Student: The target is a YmaF family protein from Caloramator: MYHKHQFSGTSSYCEDHEHSYCSESTIGLNKTPHSHYLKGVTSFSNGHCHTFCITSEKDIQIPGGWHVHLYHGITDPFEGHTHNITGYTFSE

The starting antibody Fv, numbered sequentially along each chain, is: VH: EVQLVESGGGVVQPGGSLRLSCAVSGFTLSDDDMHWVRQAPGKGLDWVSLISRKDGDTYYADSVKGRFTISRDSSKNSLYLQMNSLRTEDTALYYCAKDSWYYSGGRSKYEYIWGQGTMVTVSS VL: DIQMTQSPSSLSASVGDRVTITCRASQSIKIILNWYQQKPGKAPKLLIYVADNLQSGVPSRFSGSGSGTDFTLTISSLQPEDFATYYCQQFRRTPLTFGPGTKVDIK

Backbone model:
């Protein structure tokens, strides 16, 4: 069986601004262990936006047969800076 | 349902002023990026201005900087474009538009919604 | 400023034809590009966002591809209702420039 995770959050603050993001992971098999790619485009802030493409950590099992993924990475560099992107996916 | 309705267009002389309005419904005005985009008759789309969600930072095309001012009033659910020192090349159909990422039904979605436009004609 | 070009400026095609429209940015915009359709006398509507994501309610015959500076909109089997002008727009950095448009006429 296949699944995706929603994820959202706010990037680190850098160069007097921050970005939000809200996206879906790539499709993954219901197999332990597994990971997803998390890609997307940040919200528009300070006249621009960034792309990101990061690999999540392995699935973390939680009660009820659900799981989440920790993720941490950076946006693409643009105009001399990046932002950190860190959080947990929504469960699936 | 999201709706954007522009008004305030008309015919003015060069050097004149107009204020365009965009009445919105179906979303909170300050939660989304709001744009003005224009289209001269028989021509392509020309981005004019943006007011960013939350912080309200404003951005303008070079051709309108110093002459046009974008603003919003959340209490009236309205976006505005104050146009001063109008020129014949400003003649166009002016659209307002919104774009946002949002959750609905447990899923993230993107939208970019346009109004119907209001016509501005600048001629002597 | 990031300048956008499109090719061709216009084309005529028959129903059922595969139609390809290209868009080029003057510098890398990664994947931060939207495609819009505008039918005569109507406001534009979003077809594809972030290079290759099909908007809800848009027929699956439309697809987008590309990254960096070169982008493509494809209509796999042209239908009579696809008579329109198509625009790309970059969202990487203000001013949020549009391409000049590609007019598609159906024979």
């Amino acid at each position: 069986m296949y699944h995706k995770h929603q994820f959202s959050g706010t990037s680190s603050y850098c160069e007097d601004h921050e970005h939000s993001y809200c996206s879906e992971s790539t499709i993954g098999l219901n197999k332990t262990p597994h990971s997803h790619y998390l890609k997307g485009v940040t919200s528009f802030s300070n006249g621009h936006c960034h792309t990101f493409c990061i690999t999540s950590e392995k699935d973390i099992q939680i009660p009820g047969g659900w799981h989440v993924h920790l993720y941490h990475g950076i946006t693409d560099p643009f105009e001399g800076h990046t932002h950190n992107i860190t959080g947990y996916t929504f469960s699936e | 349902e999201v709706q954007l309705v522009e008004s305030g267009g008309g015919v003015v002389q060069p050097g004149g002023s107009l204020r365009l309005s965009c009445a919105v419904s179906g979303f909170t005005l300050s939660d989304d990026d709001m744009h003005w985009v224009r289209q001269a008759p028989g021509k392509g789309l020309d981005w004019v201005s943006l007011i960013s969600r939350k912080d309200g930072d404003t951005y303008y095309a070079d051709s309108v900087k110093g002459r046009f001012t974008i603003s919003r009033d959340s209490s009236k659910n309205s976006l505005y474009l104050q146009m001063n020192s109008l020129r014949t090349e400003d003649t166009a159909l002016y659209y307002c538009a919104k774009d946002s990422w949002y959750y609905s039904g447990g899923r993230s979605k993107y939208e970019y919604i346009w109004g119907q436009g209001t016509m501005v004609t600048v001629s002597s | 400023d990031i300048q956008m070009t499109q090719s061709p400026s216009s084309l005529s095609a028959s129903v059922g034809d595969r139609v390809t429209i290209t868009c080029r940015a003057s510098q890398s915009i990664k994947i931060i590009l939207n495609w819009y359709q505008q039918k005569p006398g109507k406001a534009p509507k979003l077809l594809i966002y972030v290079a290759d994501n099909l908007q809800s309610g848009v027929p699956s015959r439309f697809s987008g591809s590309g990254s960096g500076t070169d982008f493509t909109l494809t209509i796999s089997s042209l239908q009579p209702e696809d008579f329109a002008t198509y625009y790309c727009q970059q969202f990487r950095r203000t001013p949020l420039t549009f391409g000049p448009g590609t007019k598609v006429d159906i024979k």

Tutor: All structures and binding effects here are model predictions, so experiments might show something different.

Student: What does heavy S108Y with light I32T/V50L do?

Tutor: Computed binding is about unchanged, so the starting design remains the current lead. In CDR-H3, heavy Y108 rests against target Q6 and C22 but loses serine's hydrogen bonds to Q6. Light T32 keeps target C49 while letting go of V41 and T51, and light L50 covers V41 as valine does.

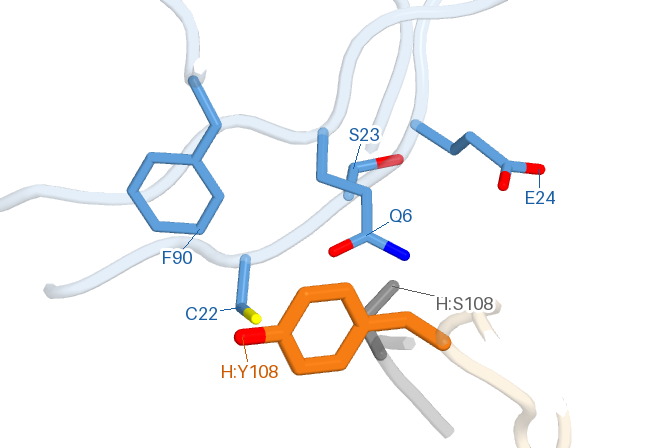
Heavy S108Y near target Q6 and C22, with the old side chain gray, the new one orange and target residues blue. These views use one predicted model apiece and draw its polar contacts as dashes; some don't hold up in repeat predictions, and the text doesn't count them.

Student: And heavy W101M/R107Y with light K30D/I32W?

Tutor: The predicted effect is strongly negative, and the variant has no reliable placement on the target. Heavy R107's salt bridge to target E24 cannot survive the swap. In CDR-L1, light D30 would put a negative charge near target D76, and light W32 may crowd V41, C49 and T51.

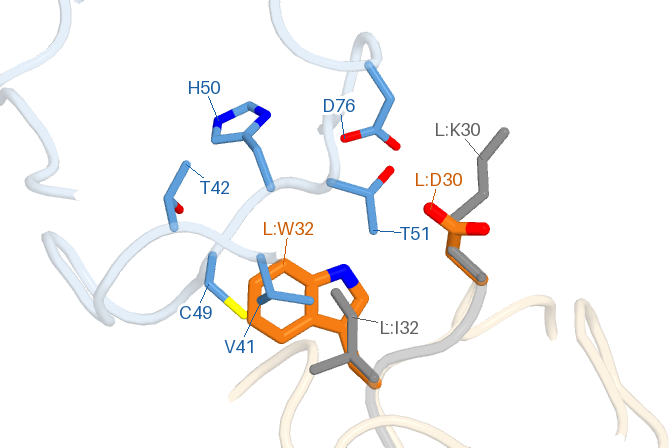
Light I32W/K30D laid onto the earlier design's pose, near target V41, C49, T51 and D76.

Student: How about heavy Y59V/Y103S with light K30R/R92I?

Tutor: Computed binding goes down. The model cannot settle on a pose, so only the old contacts offer clues. In CDR-L3, light R92 pairs with target D76, which isoleucine cannot do, and heavy S103 is probably too small to span target Q6, C22 and F90.

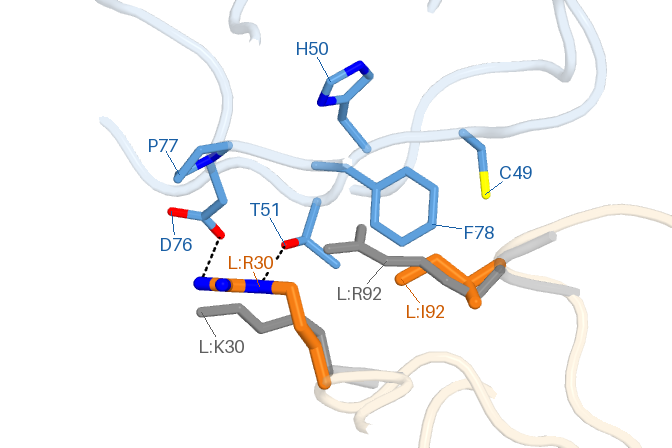
Light R92I/K30R near target T51, D76 and F78.

Student: What happens with heavy Y59T/S108L and light R92S/R93K?

Tutor: The calculation strongly disfavors it and leaves the pose uncertain. The two light arginines normally lie against target F78 and form salt bridges to D76 and E79. Serine has no charge and lysine lacks arginine's flat, hydrogen-bonding tip, though the heavy mutations may share the blame.

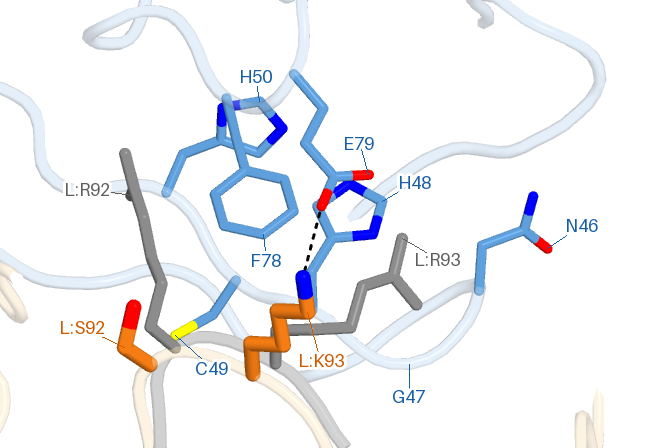
Light R92S/R93K near target G47, F78 and E79.

Student: Next is heavy Y103W with light I32A/F91E/R93H.

Tutor: That is much less likely to bind, by the model, and no dependable complex emerges. Light E91 would bring a charge close to nonpolar target F44 and C49, while light A32 offers little surface for packing. Light H93, short and mostly neutral, probably cannot replace the salt bridge to target E79.

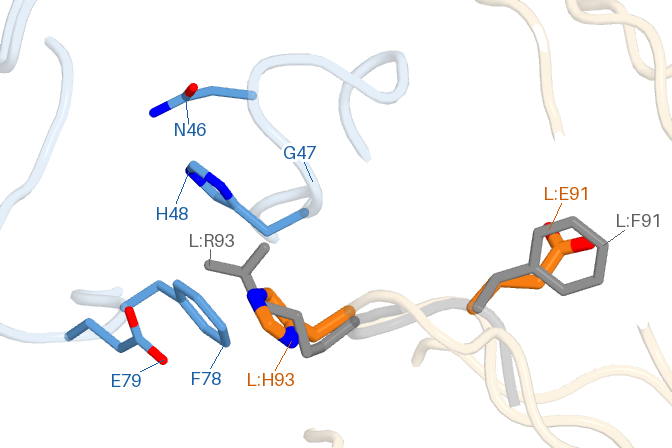
Light R93H/F91E near target N46, G47, F78 and E79.

Student: What about heavy Y103H/S108K with light K30Y/T94H?

Tutor: Computed binding drops sharply, with no trustworthy structure to inspect. Light T94 sits against target F44 and makes a backbone hydrogen bond to G47, so a histidine ring might not fit. Heavy H103 also makes the contact with target F90 more polar. Neither explanation is tested alone.

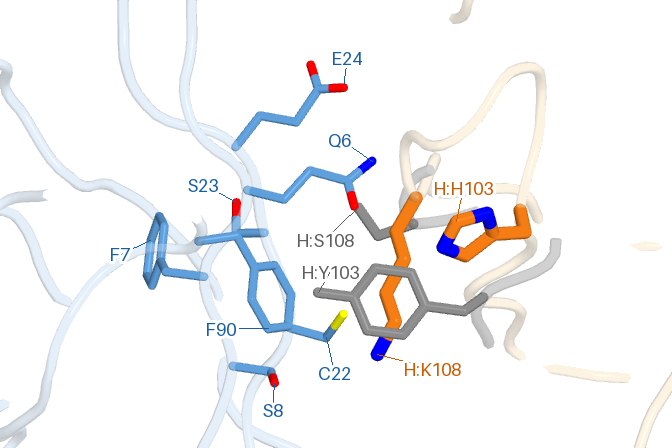
Heavy S108K/Y103H near target Q6, C22, E24 and F90.

Student: And heavy R53Y/Y59I/S108R?

Tutor: The predicted effect is roughly neutral, so the current lead stays. In CDR-H2, heavy Y53 gains a hydrogen bond to target S20, and heavy K54 a salt bridge to E18. Heavy I59 gives up tyrosine's packing on target F44, N46 and G47, and heavy R108 keeps C22 but loses the bonds to Q6. Gains and losses may cancel.

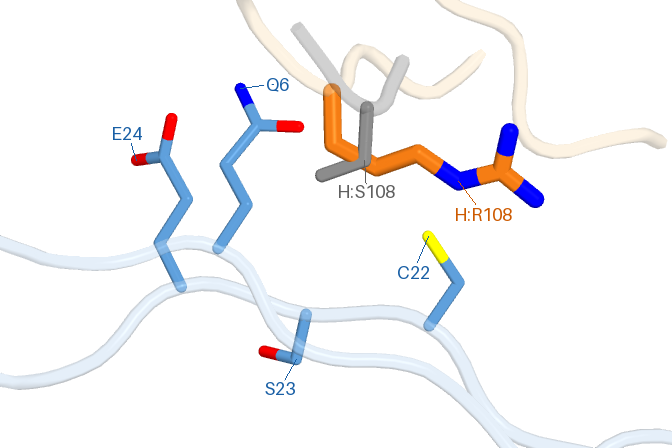
Heavy S108R near target Q6, C22 and E24.

Student: What does light F91P/R92H/R93F give?

Tutor: A large negative predicted effect, without a credible pose. Both arginines facing acidic target D76 and E79 are gone. Proline could also bend CDR-L3 right beside its backbone hydrogen bond to target C49.

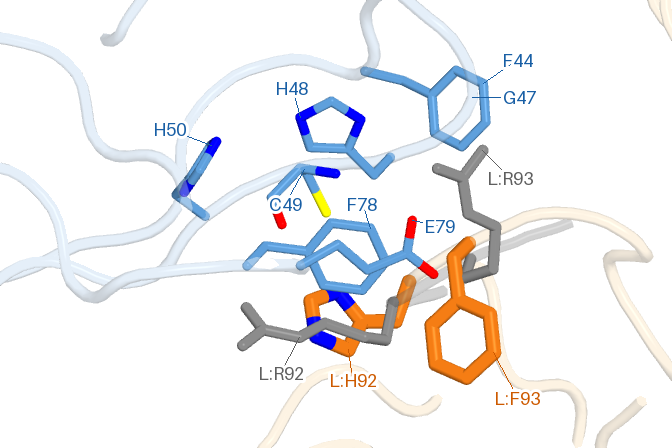
Light R92H/R93F near target C49, F78 and E79.

Student: How does heavy S108L with light I32H fare?

Tutor: It is disfavored by the calculation, and its placement is unclear. Leucine cannot make heavy S108's side-chain hydrogen bond to target Q6, but earlier variants lose that bond with no net cost. I suspect light H32 more, since its polar ring may fit poorly among target V41, C49 and T51.

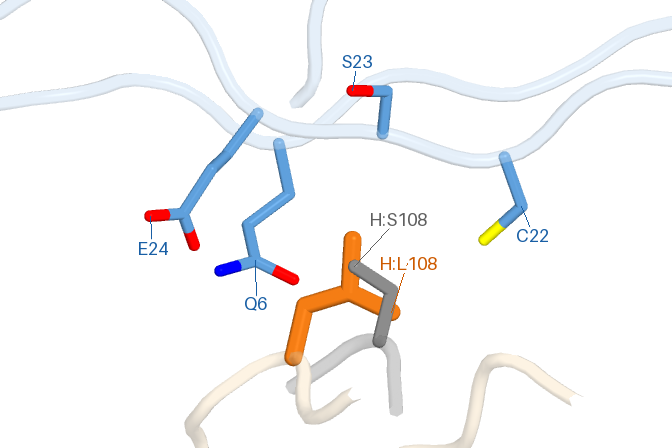
Heavy S108L near target Q6, C22 and S23.

Student: What about heavy S52T with light T94A?

Tutor: Computed binding goes up, and this becomes the current lead. Heavy T52 just reaches target F44, where serine has no lasting contact. Light A94 keeps the backbone hydrogen bond to target G47 but loses its packing against F44, and light R93 loses its bonds to N46 and G47. These contacts do not explain the gain well.

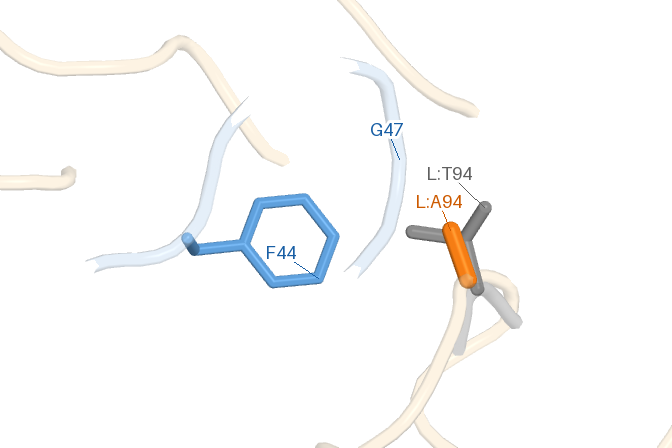
Light T94A near target F44 and G47.

Student: From there, what does heavy Y103F with light R92S do?

Tutor: The predicted effect is large and negative. Heavy F103 actually touches more of the target, adding F7, S8 and C22, though heavy S108 loses its hydrogen bonds to Q6. Light S92 keeps the backbone pairing with target C49 but loses the D76 salt bridge, the F78 packing and the side-chain bond to C49. That looks like the likelier cause.

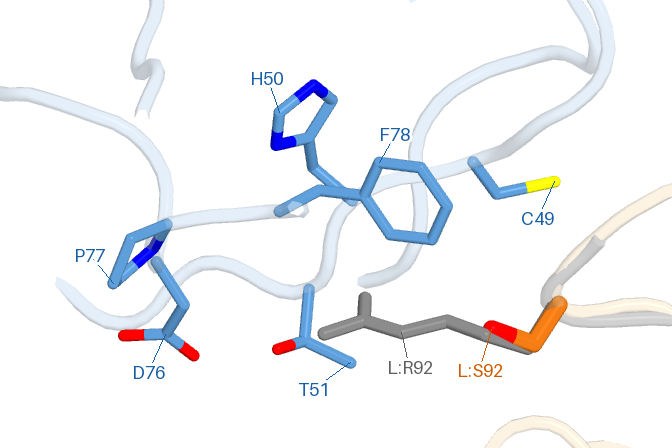
Light R92S near target C49, D76 and F78.

Student: And heavy Y103L/R107S with light I31T?

Tutor: The calculation favors it, and all three mutations join the current lead. Heavy S107 gives up the salt bridge to target E24, but it replaces a like-charge encounter with K4 by a hydrogen bond, and its backbone bonds to Q6. Heavy L103 keeps target Q6 and F90 and adds C22, while light T31 withdraws from V41. Relief of repulsion is a plausible contributor, although no mutation is isolated.

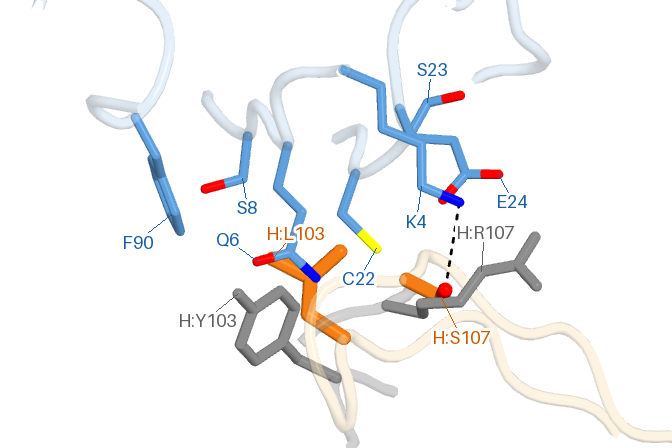
Heavy Y103L/R107S near target K4, Q6, C22, E24 and F90.

Student: What happens with heavy L103S/S108P and light R92L?

Tutor: By the model, it is far less likely to bind. Heavy S103 loses target C22 and F90, and heavy P108, lacking a backbone NH, no longer hydrogen-bonds to E24. Light L92 still lies against target F78 but cannot pair with D76, which suggests that nonpolar bulk is not enough there.

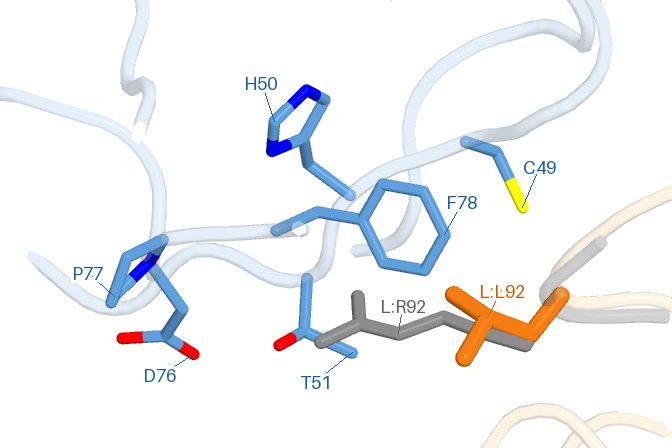
Light R92L near target C49, D76 and F78.

Student: How about heavy L103P/S107N with light R92K/R93N?

Tutor: Computed binding falls steeply. Light K92 keeps the positive charge yet forms no salt bridge to target D76, so arginine's reach and shape may matter too. Light N93 loses the bridge to target E79. Heavy P103 retains only target C22, and heavy N107 loses the hydrogen bonds to K4 and Q6.

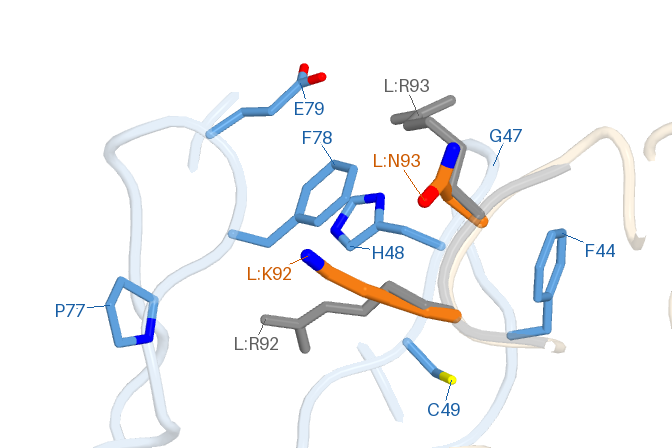
Light R92K/R93N near target C49, F78 and E79.

Student: And heavy R53D/Y59N/D99N/S104A?

Tutor: The predicted effect is positive, making this the current lead. Heavy D53 loses the hydrogen bond to target S20, and heavy N59 only grazes F44 and G47, which tyrosine covers. Heavy N99 stays away from the target, and heavy A104 still just brushes Q6. The new contacts come from neighbors: heavy T52 packs against target F44, heavy K54 pairs with E18, and heavy D55 hydrogen-bonds to S45. CDR-H2 may be settling into a better fit, but the credit cannot be divided.

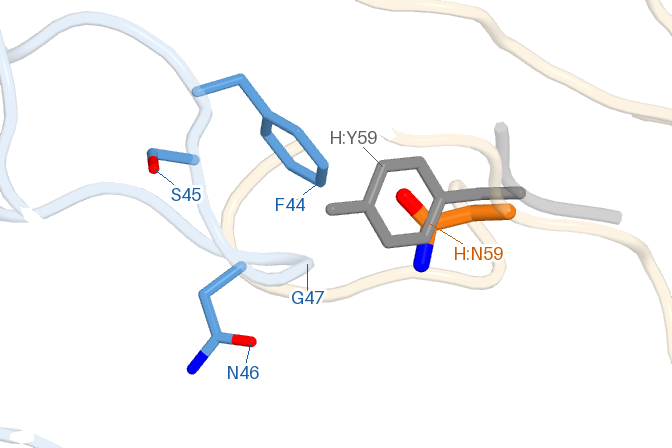
Heavy Y59N near target F44, N46 and G47.

Student: Which design comes out best overall?

Tutor: The one from that step, with heavy S52T/R53D/Y59N/D99N/Y103L/S104A/R107S and light I31T/T94A. Its computed binding is far above that of the start, and its interface is confidently predicted: VH: EVQLVESGGGVVQPGGSLRLSCAVSGFTLSDDDMHWVRQAPGKGLDWVSLITDKDGDTNYADSVKGRFTISRDSSKNSLYLQMNSLRTEDTALYYCAKNSWYLAGGSSKYEYIWGQGTMVTVSS VL: DIQMTQSPSSLSASVGDRVTITCRASQSIKTILNWYQQKPGKAPKLLIYVADNLQSGVPSRFSGSGSGTDFTLTISSLQPEDFATYYCQQFRRAPLTFGPGTKVDIK

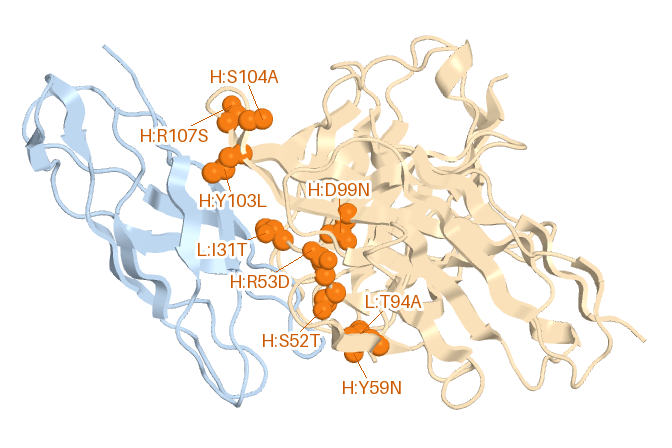
The final complex, with the target pale blue, the binder pale orange and side chains that differ from the start as orange spheres.

Student: So what does this target want from a binder?

Tutor: The predictions favor arginines at light 92 and 93, lying against target F78 and pairing with D76 and E79, while the CDR-L3 backbone bonds to C49 and G47. Every variant replacing either arginine is disfavored, even with lysine, though always alongside other mutations.

They also favor modest, largely nonpolar side chains around target F44, namely heavy L50 and T52 and light A94 and L96, where A94 regains that contact in the final model. Light I32 and V50 cover target V41, and light K30 lies beside D76. At the edge, heavy K54, D55 and D57 supply polar partners for target E18, S45 and N46.

In CDR-H3, the calculation favors leucine at heavy 103 against target Q6, C22 and F90, and a small hydrogen-bonding residue at heavy 107 beside target K4. Heavy 59 does not appear to need an aromatic ring. The changes to avoid, on these predictions, are removing either light arginine, putting rings at light 32 or 94, and placing serine or proline at heavy 103.